# Nanobody mutations at the surface of a bacterial YCII-related protein

The nanobody covers a patch of helices and loops, with a little strand, on a bacterial YCII-related domain-containing protein. The patch brings together a helix end from the first half of the chain and a stretch near the C-terminus, mixing charged, small and aromatic residues.

Target sequence: MFIVSVTYTADLSQIDAHLPAHIEFLKKHFDAGNFLLSGRKQPRTGGIIIAAMHNEQELWSILRQDPFHLHGVAEYALTRFLPTMSREDVAFLKEV

Starting nanobody: EVQLVESGGGVVQPGRSLRLSCAASGFKFRLFSMHWVRQAPGKGLEWIGNIKPLGKTNYNPSLKSLVTISRDDSTNTLYLQMNSLRAEDTAIYYCARRSPGSPSTISGLVYWGKGTLVTVSS

Co-folded model of the target and the binder:
């Protein structure tokens, strides 16, 4: 599993201009099961994506499709971890 | 793209059992709840039940004793076992999946197969 830290490198007006396309990108990968959760950082400096895969190259092939990447308005930092503990209702995420 | 393909339908005699299959592709099947829905001739959609990741099931109370839903995550396959079939079980049977953020009702099922026809007749 990956934590993707998205950091904006442009003004929020430019981010907002690309936000509808970014949301469609997220929906595609939620529907595929590649993304499990996403949200906005507080304060609004970027976002977080939780990605369901082990392979960093697979994840980058997906992240290159993000409109924020294509328009150069964000940077991405990846942290890989192996889920070993969870609540029962999300135990299917272990080892993802 | 999300694809769902039902199979195992046909003509069966009353009192017999039938197992339907649904082959899933284009998504990480093991991470999603899967649903069975049927539509009898001239009637609305009837939700049969679902199966969550790790195999927990929920059933329509009116059908609970008649059906069993299972999944095989190694083959990306959803199953519906039906027992003691009756003429009123004649319907098109669909497998379906919810889209993230959709309503939890039947209207929130966004991805559907084409269905498989089951006819219970003498």
């Amino acid at each position: 599993m990956f934590i993707v830290s998205v950091t904006y490198t442009a003004d929020l007006s430019q981010i907002d201009a690309h936000l509808p396309a970014h949301i469609e990108f997220l929906k595609k990968h939620f529907d595929a099961g590649n993304f499990l959760l996403s949200g906005r950082k507080q304060p609004r400096t970027g976002g977080i994506i939780i990605a369901a895969m082990h392979n960093e190259q697979e994840l980058w092939s997906i992240l290159r499709q993000d409109p924020f990447h294509l328009h150069g308005v964000a940077e991405y930092a990846l942290t890989r971890f192996l889920p070993t503990m969870s609540r029962e209702d999300v135990a299917f995420l272990k080892e993802v | 793209e999300v694809q769902l393909v039902e199979s195992g339908g046909g003509v069966v005699q009353p009192g017999r059992s039938l197992r339907l299959s649904c082959a899933a592709s284009g998504f990480k099947f093991r991470l999603f709840s899967m649903h069975w829905v049927r539509q009898a001739p001239g009637k609305g959609l009837e939700w049969i039940g679902n199966i969550k990741p790790l195999g927990k099931t929920n059933y329509n109370p009116s059908l609970k004793s008649l059906v069993t839903i299972s999944r095989d995550d190694s083959t990306n396959t959803l199953y519906l076992q039906m027992n003691s079939l009756r003429a009123e079980d004649t319907a098109i049977y669909y497998c379906a999946r919810r889209s993230p953020g959709s309503p939890s009702t039947i209207s929130g099922l966004v991805y559907w197969g084409k269905g498989t026809l089951v006819t219970v007749s003498s």

Every structure and outcome here is computed, so each verdict reflects a modelled interface and not a laboratory measurement. Residues are numbered sequentially along each chain, without an antibody numbering scheme. Each design is made from, and compared with, the best one so far, called the baseline.

## Alanine in place of Ser99

Ser99, in the binder's CDR3 loop, hydrogen-bonds to target Asp31. With alanine there, predicted binding is about the same, and serine stays. Alanine only grazes Asp31. The hydrogen bond is probably dispensable because binder Arg97 and Tyr111 also engage that aspartate.

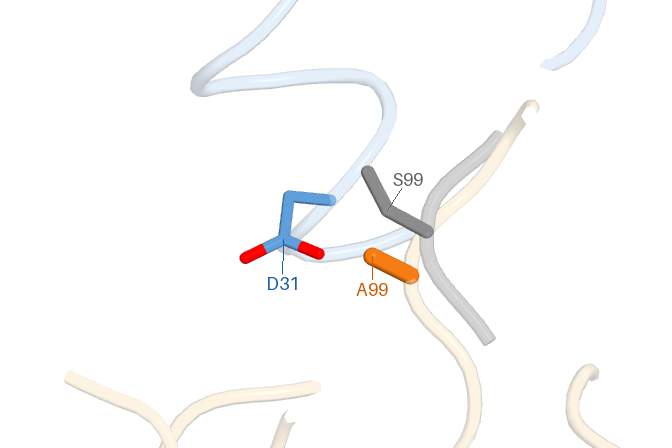
Alanine in place of Ser99 beside target Asp31, with the old side chain gray, the new one orange and target residues blue. Throughout, dashed lines are the polar contacts of just the one model drawn; a bond that most other predictions lack is treated as absent in the text.

## Glutamate in place of Phe32

Binder Phe32, in CDR1, rests against target Ala32 and Gly33, where a helix runs into a loop. Glutamate is predicted to impair binding severely and is dropped. The complex has no reliable pose, so new contacts cannot be read. A likely problem is burying a charge against small residues that offer nothing to balance it.

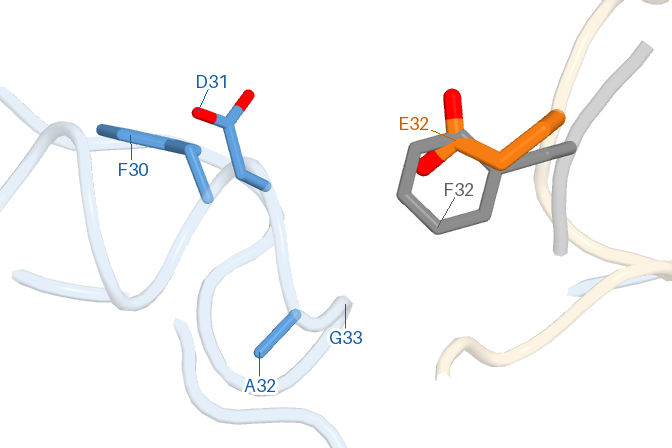
Glutamate in place of Phe32, with target Phe30, Asp31, Ala32 and Gly33.

## Histidine in place of Phe32

This design swaps the same phenyl ring, lying over target Ala32 and Gly33, for histidine's imidazole. Predicted binding is much weaker, so phenylalanine remains. Again the binder cannot be placed with confidence. A flat ring alone seems insufficient, perhaps because histidine is smaller and more polar.

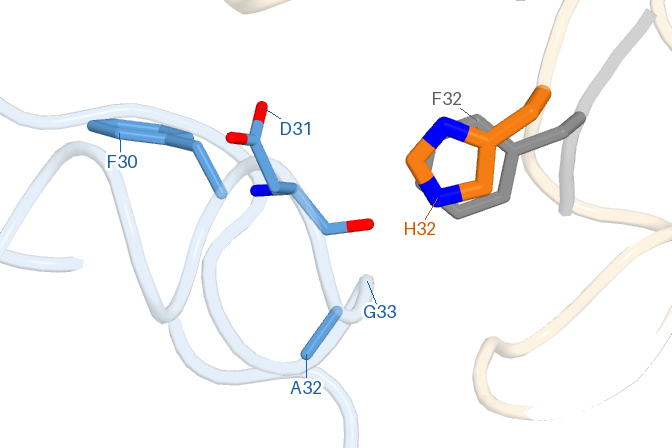
Histidine in place of Phe32, with target Phe30, Asp31, Ala32 and Gly33.

## Phenylalanine in place of Arg30

Arg30 in the binder's CDR1 just brushes target Phe92, Lys94 and Val96. Phenylalanine leaves predicted binding essentially unchanged and is not kept. The ring meets target Val96, and binder Leu31 gains contact with target Gly33 and Leu36, while binder Lys28 stops packing against target Asn34. These shifts may roughly cancel.

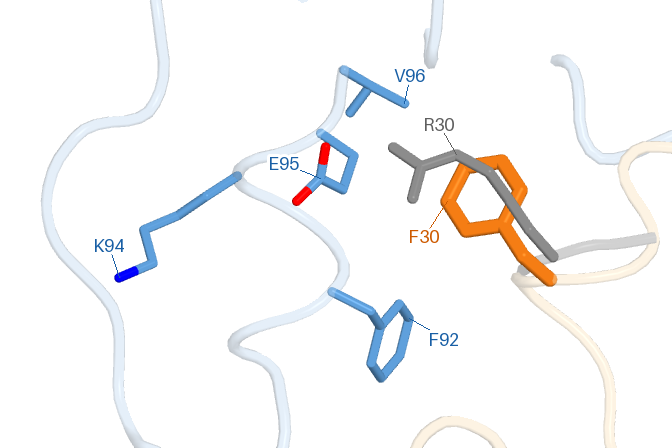
Phenylalanine in place of Arg30, near target Phe92, Lys94, Glu95 and Val96.

## Histidine in place of Lys28

Binder Lys28, in CDR1, makes a backbone-to-backbone hydrogen bond with target Ala32. It also lies along the target's Gly33 and Asn34, hydrogen-bonds to Asn34 and forms a salt bridge with Glu58. Predicted binding is weaker with histidine, and lysine stays. No dependable pose emerges, but a shorter, mostly neutral side chain would be a poor partner for Glu58.

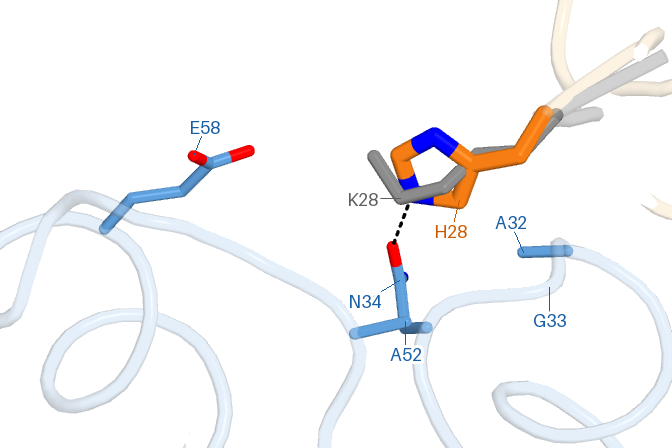
Histidine in place of Lys28, with target Ala32, Gly33, Asn34, Ala52 and Glu58.

## Aspartate in place of Ser33

Binder Ser33, in CDR1, has no consistent contact with the target. Aspartate here is predicted to improve binding, and this design becomes the baseline. The aspartate has no consistent target partner either, so contacts do not explain the gain. An effect on loop shape or local charge is possible.

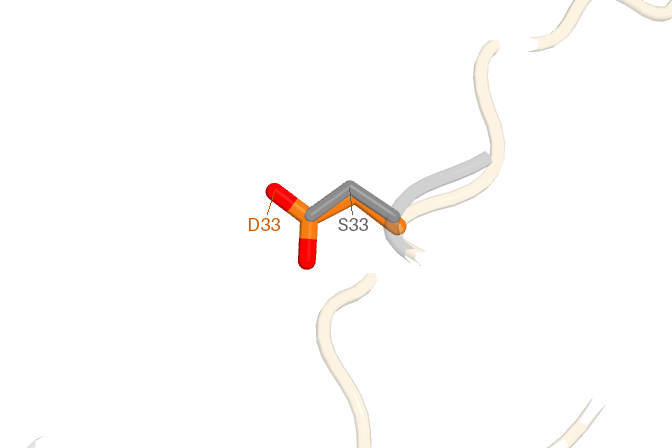
Aspartate in place of Ser33, with no target residue close enough to draw.

## Methionine in place of Pro53

Pro53, in the binder's CDR2, sits against target Phe92. Methionine makes predicted binding much weaker and is discarded. It still reaches Phe92, and binder Phe32 gains contact with target Asp31. However, binder Lys28 loses its hydrogen bond to target Asn34, and binder Leu54 leaves target Ala91. Replacing a compact, rigid residue with a long, flexible one may disturb how the whole binder sits.

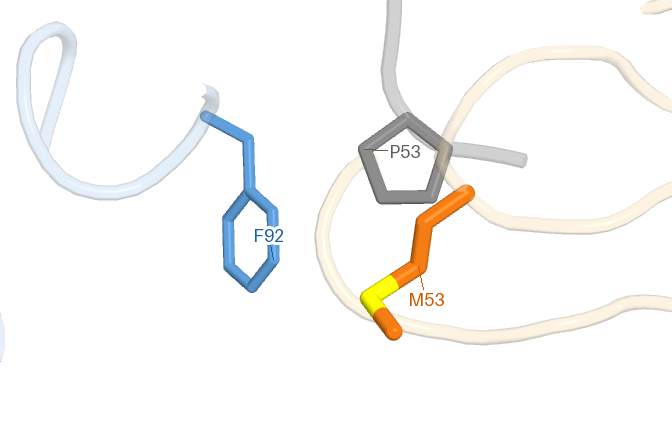
Methionine in place of Pro53, beside target Phe92.

## Tyrosine in place of Leu31

Binder Leu31 also touches target Phe92, from CDR1. Tyrosine is predicted to impair binding, so leucine is retained. The larger side chain reaches target Ala52, Leu93 and Val96 as well as Phe92. Wider contact need not mean a better fit: the ring may crowd this nonpolar spot, or its hydroxyl may lack a partner.

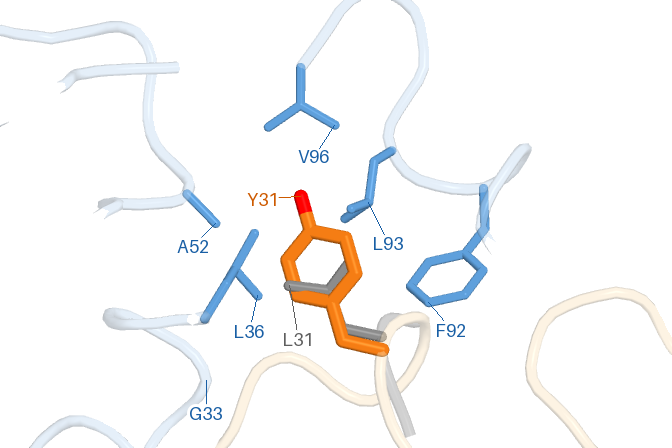
Tyrosine in place of Leu31, among target Gly33, Leu36, Ala52, Phe92, Leu93 and Val96.

## Asparagine in place of Tyr111

In CDR3, binder Tyr111 leans on target Asp31 and hydrogen-bonds to it. Predicted binding hardly moves with asparagine, and the baseline stands. Asparagine makes no lasting target contact, which suggests that the tyrosine's interactions contribute little.

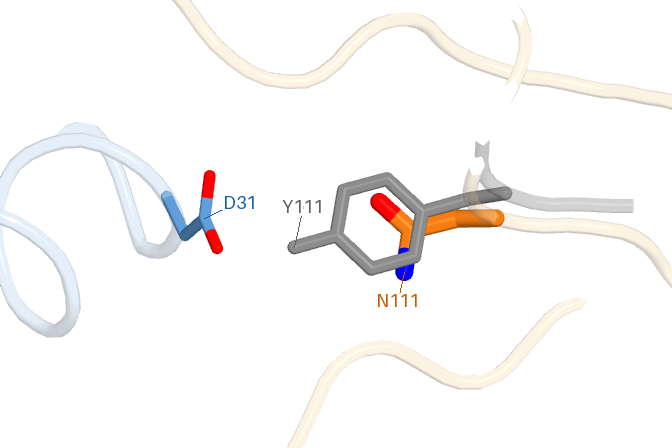
Asparagine in place of Tyr111, with target Asp31.

## Asparagine in place of Leu54

Binder Leu54, in CDR2, covers target Ala91 and Phe92. The asparagine design has about the same predicted binding and is not carried forward. Its side chain only skims target Asp89 and Phe92, so close hydrophobic packing appears optional at this position.

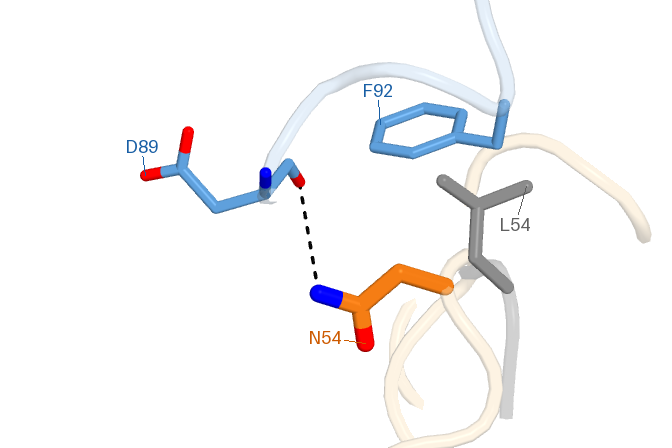
Asparagine in place of Leu54 near target Asp89 and Phe92, with the old binder laid onto the new pose.

## Aspartate in place of Leu31

Here the binder leucine that touches target Phe92 becomes a short, acidic residue. Predicted binding is far weaker, and leucine stays. There is no trustworthy pose to inspect, but a carboxylate would probably pay heavily for shedding water beside Phe92. Together with the tyrosine result, this points to a preference for a medium-sized nonpolar side chain.

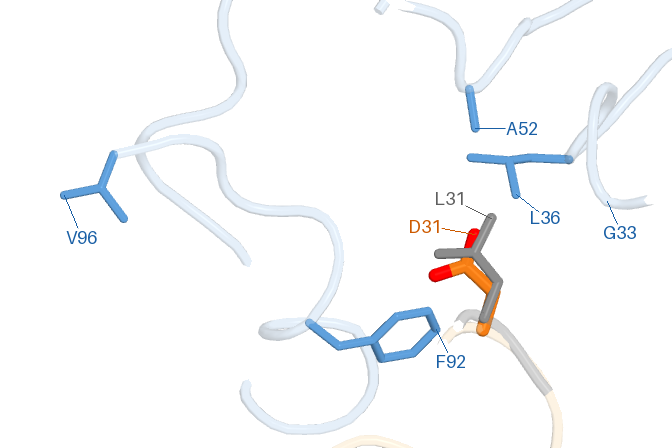
Aspartate in place of Leu31, with target Gly33, Leu36, Ala52, Phe92 and Val96.

## Phenylalanine in place of Pro100

In the baseline, Pro100 of the binder's CDR3 contacts target Phe30. With phenylalanine, predicted binding is stronger, and the mutation joins Asp33 in the baseline. The new residue lies against Lys27 and Phe30 on the target helix, and its backbone hydrogen-bonds to target Asp31. The broad ring probably covers the helix better, and removing proline also frees a backbone NH to act as a donor.

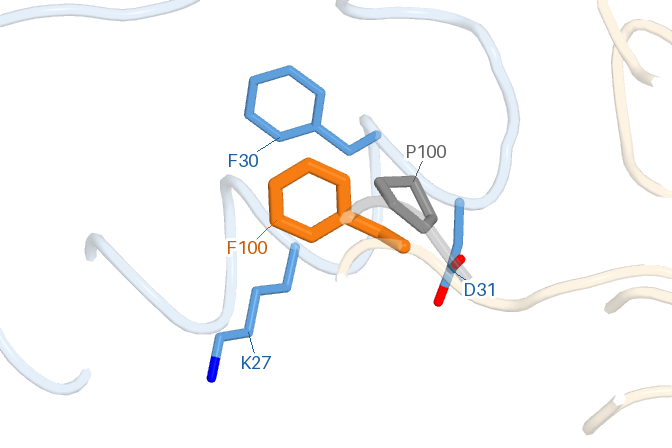
Phenylalanine in place of Pro100, with target Lys27, Phe30 and Asp31.

## Valine in place of Phe27 and lysine in place of Arg30

Both mutations fall in the binder's CDR1, where Phe27 rests on target Ala32 and Arg30 lightly touches target Phe92, Lys94 and Val96. The pair is predicted to impair binding, and neither is kept. Valine still meets Ala32, lysine grazes Phe92 and Val96, and binder Arg97 adds packing against target Asp31. Losing the aromatic ring could leave CDR1 less well supported, but the two effects cannot be separated.

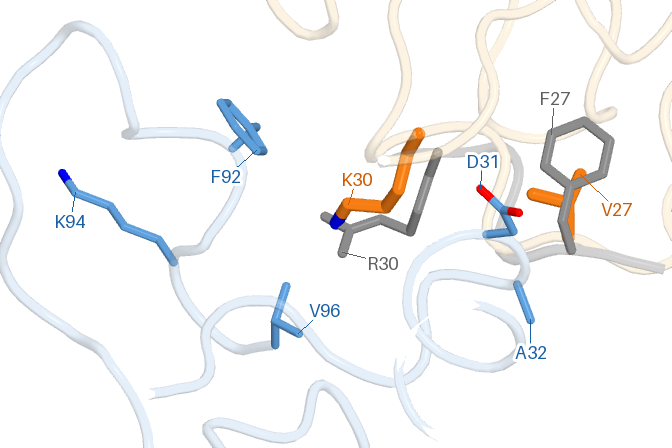
Valine in place of Phe27 and lysine in place of Arg30, with target Asp31, Ala32, Phe92, Lys94 and Val96.

## Asparagine in place of Phe32 and methionine in place of Leu54

Binder Phe32 covers target Ala32 and Gly33, while binder Leu54 covers target Ala91 and Phe92. Changing both makes predicted binding much weaker, and the baseline holds. Methionine preserves the leucine's contacts, but asparagine has no stable hold on the target, and the salt bridge from binder Lys28 to target Glu58 disappears. Given the earlier Phe32 replacements, losing that ring is the likelier cause, although this design does not isolate it.

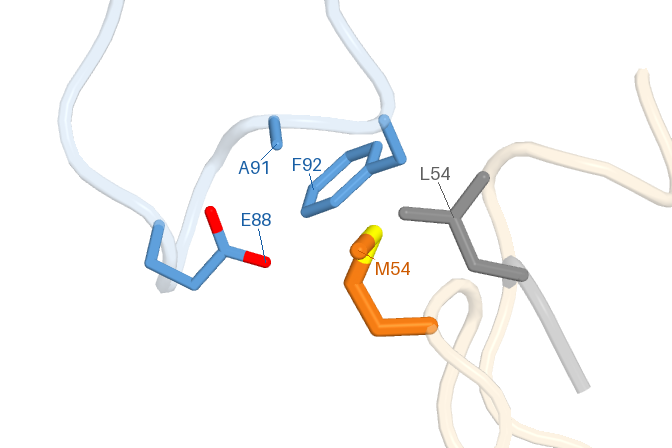
Methionine in place of Leu54, with target Glu88, Ala91 and Phe92.

## Aspartate in place of Lys52 and glycine in place of Ser99

Binder Lys52, in CDR2, has no persistent target contact, and binder Ser99 by now only brushes target Asp31. Together these mutations are predicted to improve binding, and both enter the baseline. Asp52 still lacks a regular target partner, and Gly99 only grazes Asp31. The new packing is elsewhere, between binder Leu54 and target Asp89 and between binder Phe100 and target Asp31. Altered charge or backbone freedom may help the loops settle, but neither mutation can take sole credit.

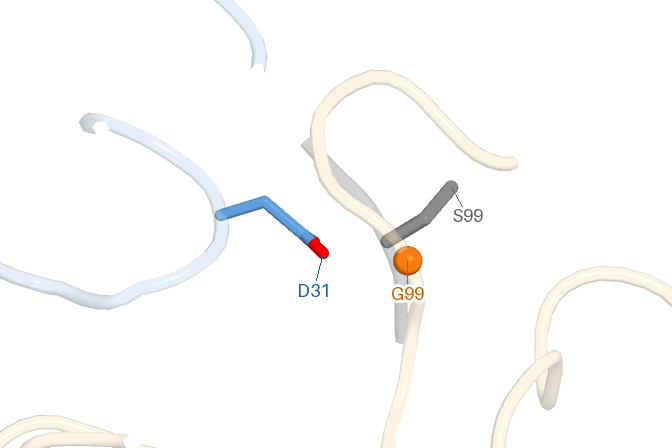
Glycine in place of Ser99, beside target Asp31.

## Tryptophan in place of Pro53 and leucine in place of Phe100

Binder Pro53 touches target Phe92. Binder Phe100 spans target Lys27, Phe30 and Asp31, with a backbone hydrogen bond to the last. Predicted binding is far weaker with both replaced, so the design is set aside.

Tryptophan still contacts Phe92, while leucine keeps the Asp31 interactions but loses Lys27 and Phe30. Binder Arg30 trades a hydrogen bond to the target's Phe92 backbone for a salt bridge with target Glu95. Binder Lys28 loses its hydrogen bond to target Asn34, and binder Leu54 parts from target Asp89. Bulk at position 53, as with methionine earlier, and reduced helix coverage may both contribute.

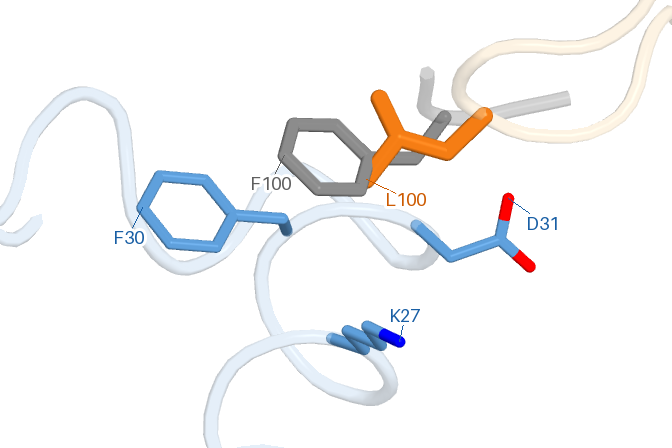
Leucine in place of Phe100, with target Lys27, Phe30 and Asp31.

## Asparagine in place of Leu54 and serine in place of Gly99

Binder Leu54 now lies against target Asp89, Ala91 and Phe92, while binder Gly99 skims target Asp31. This combination leaves predicted binding about level, and the baseline is unchanged. Asparagine contacts Phe92 and hydrogen-bonds to its backbone, and serine scarcely reaches Asp31. Both positions again look tolerant. That hints that Asp52 mattered more than Gly99 earlier, though the new hydrogen bond could be masking a loss.

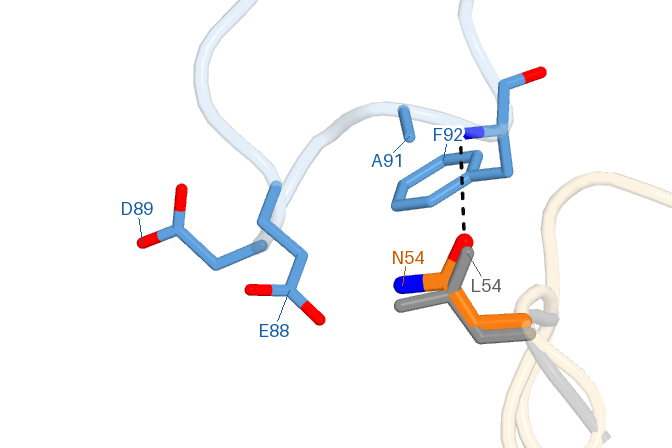
Asparagine in place of Leu54, with target Glu88, Asp89, Ala91 and Phe92.

## The best design and what this target wants

The best design has aspartate in place of both Ser33 and Lys52, glycine in place of Ser99 and phenylalanine in place of Pro100. Its predicted binding is much stronger than the starting nanobody's, and its interface is modelled with confidence.

Final nanobody: EVQLVESGGGVVQPGRSLRLSCAASGFKFRLFDMHWVRQAPGKGLEWIGNIDPLGKTNYNPSLKSLVTISRDDSTNTLYLQMNSLRAEDTAIYYCARRGFGSPSTISGLVYWGKGTLVTVSS

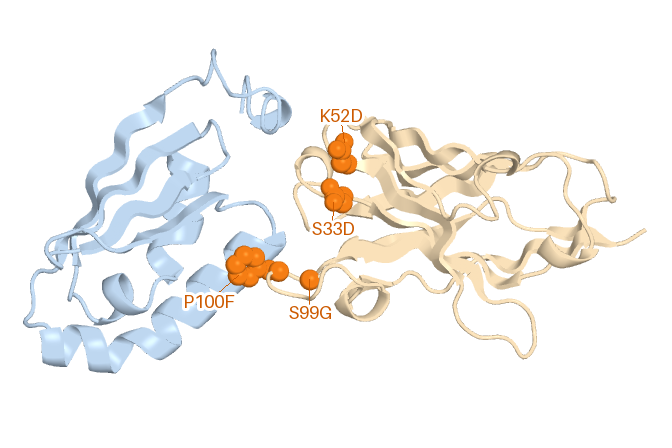
The final complex, with the target pale blue, the binder pale orange and side chains that differ from the start shown as orange spheres.

The predictions favor nonpolar side chains matched in size to each part of the surface. Binder Phe32 covers target Ala32 and Gly33, binder Phe100 covers the target helix at Lys27 and Phe30, and the compact binder residues Leu31 and Pro53 sit against target Phe92. Among polar contacts, they favor binder Lys28 reaching target Asn34 and Glu58. Binder Arg97 forms a salt bridge with target Asp31, though no design tests its importance.

They also favor aspartate at binder position 33, and possibly 52, for reasons direct contacts do not reveal. Binder positions 54, 99 and 111 tolerate the single mutations tried, as does position 30 with phenylalanine.

In the binder, the predictions argue against polar or charged replacements for Phe32, aspartate or tyrosine in place of Leu31, bulky residues in place of Pro53, histidine in place of Lys28, and valine at 27 combined with lysine at 30.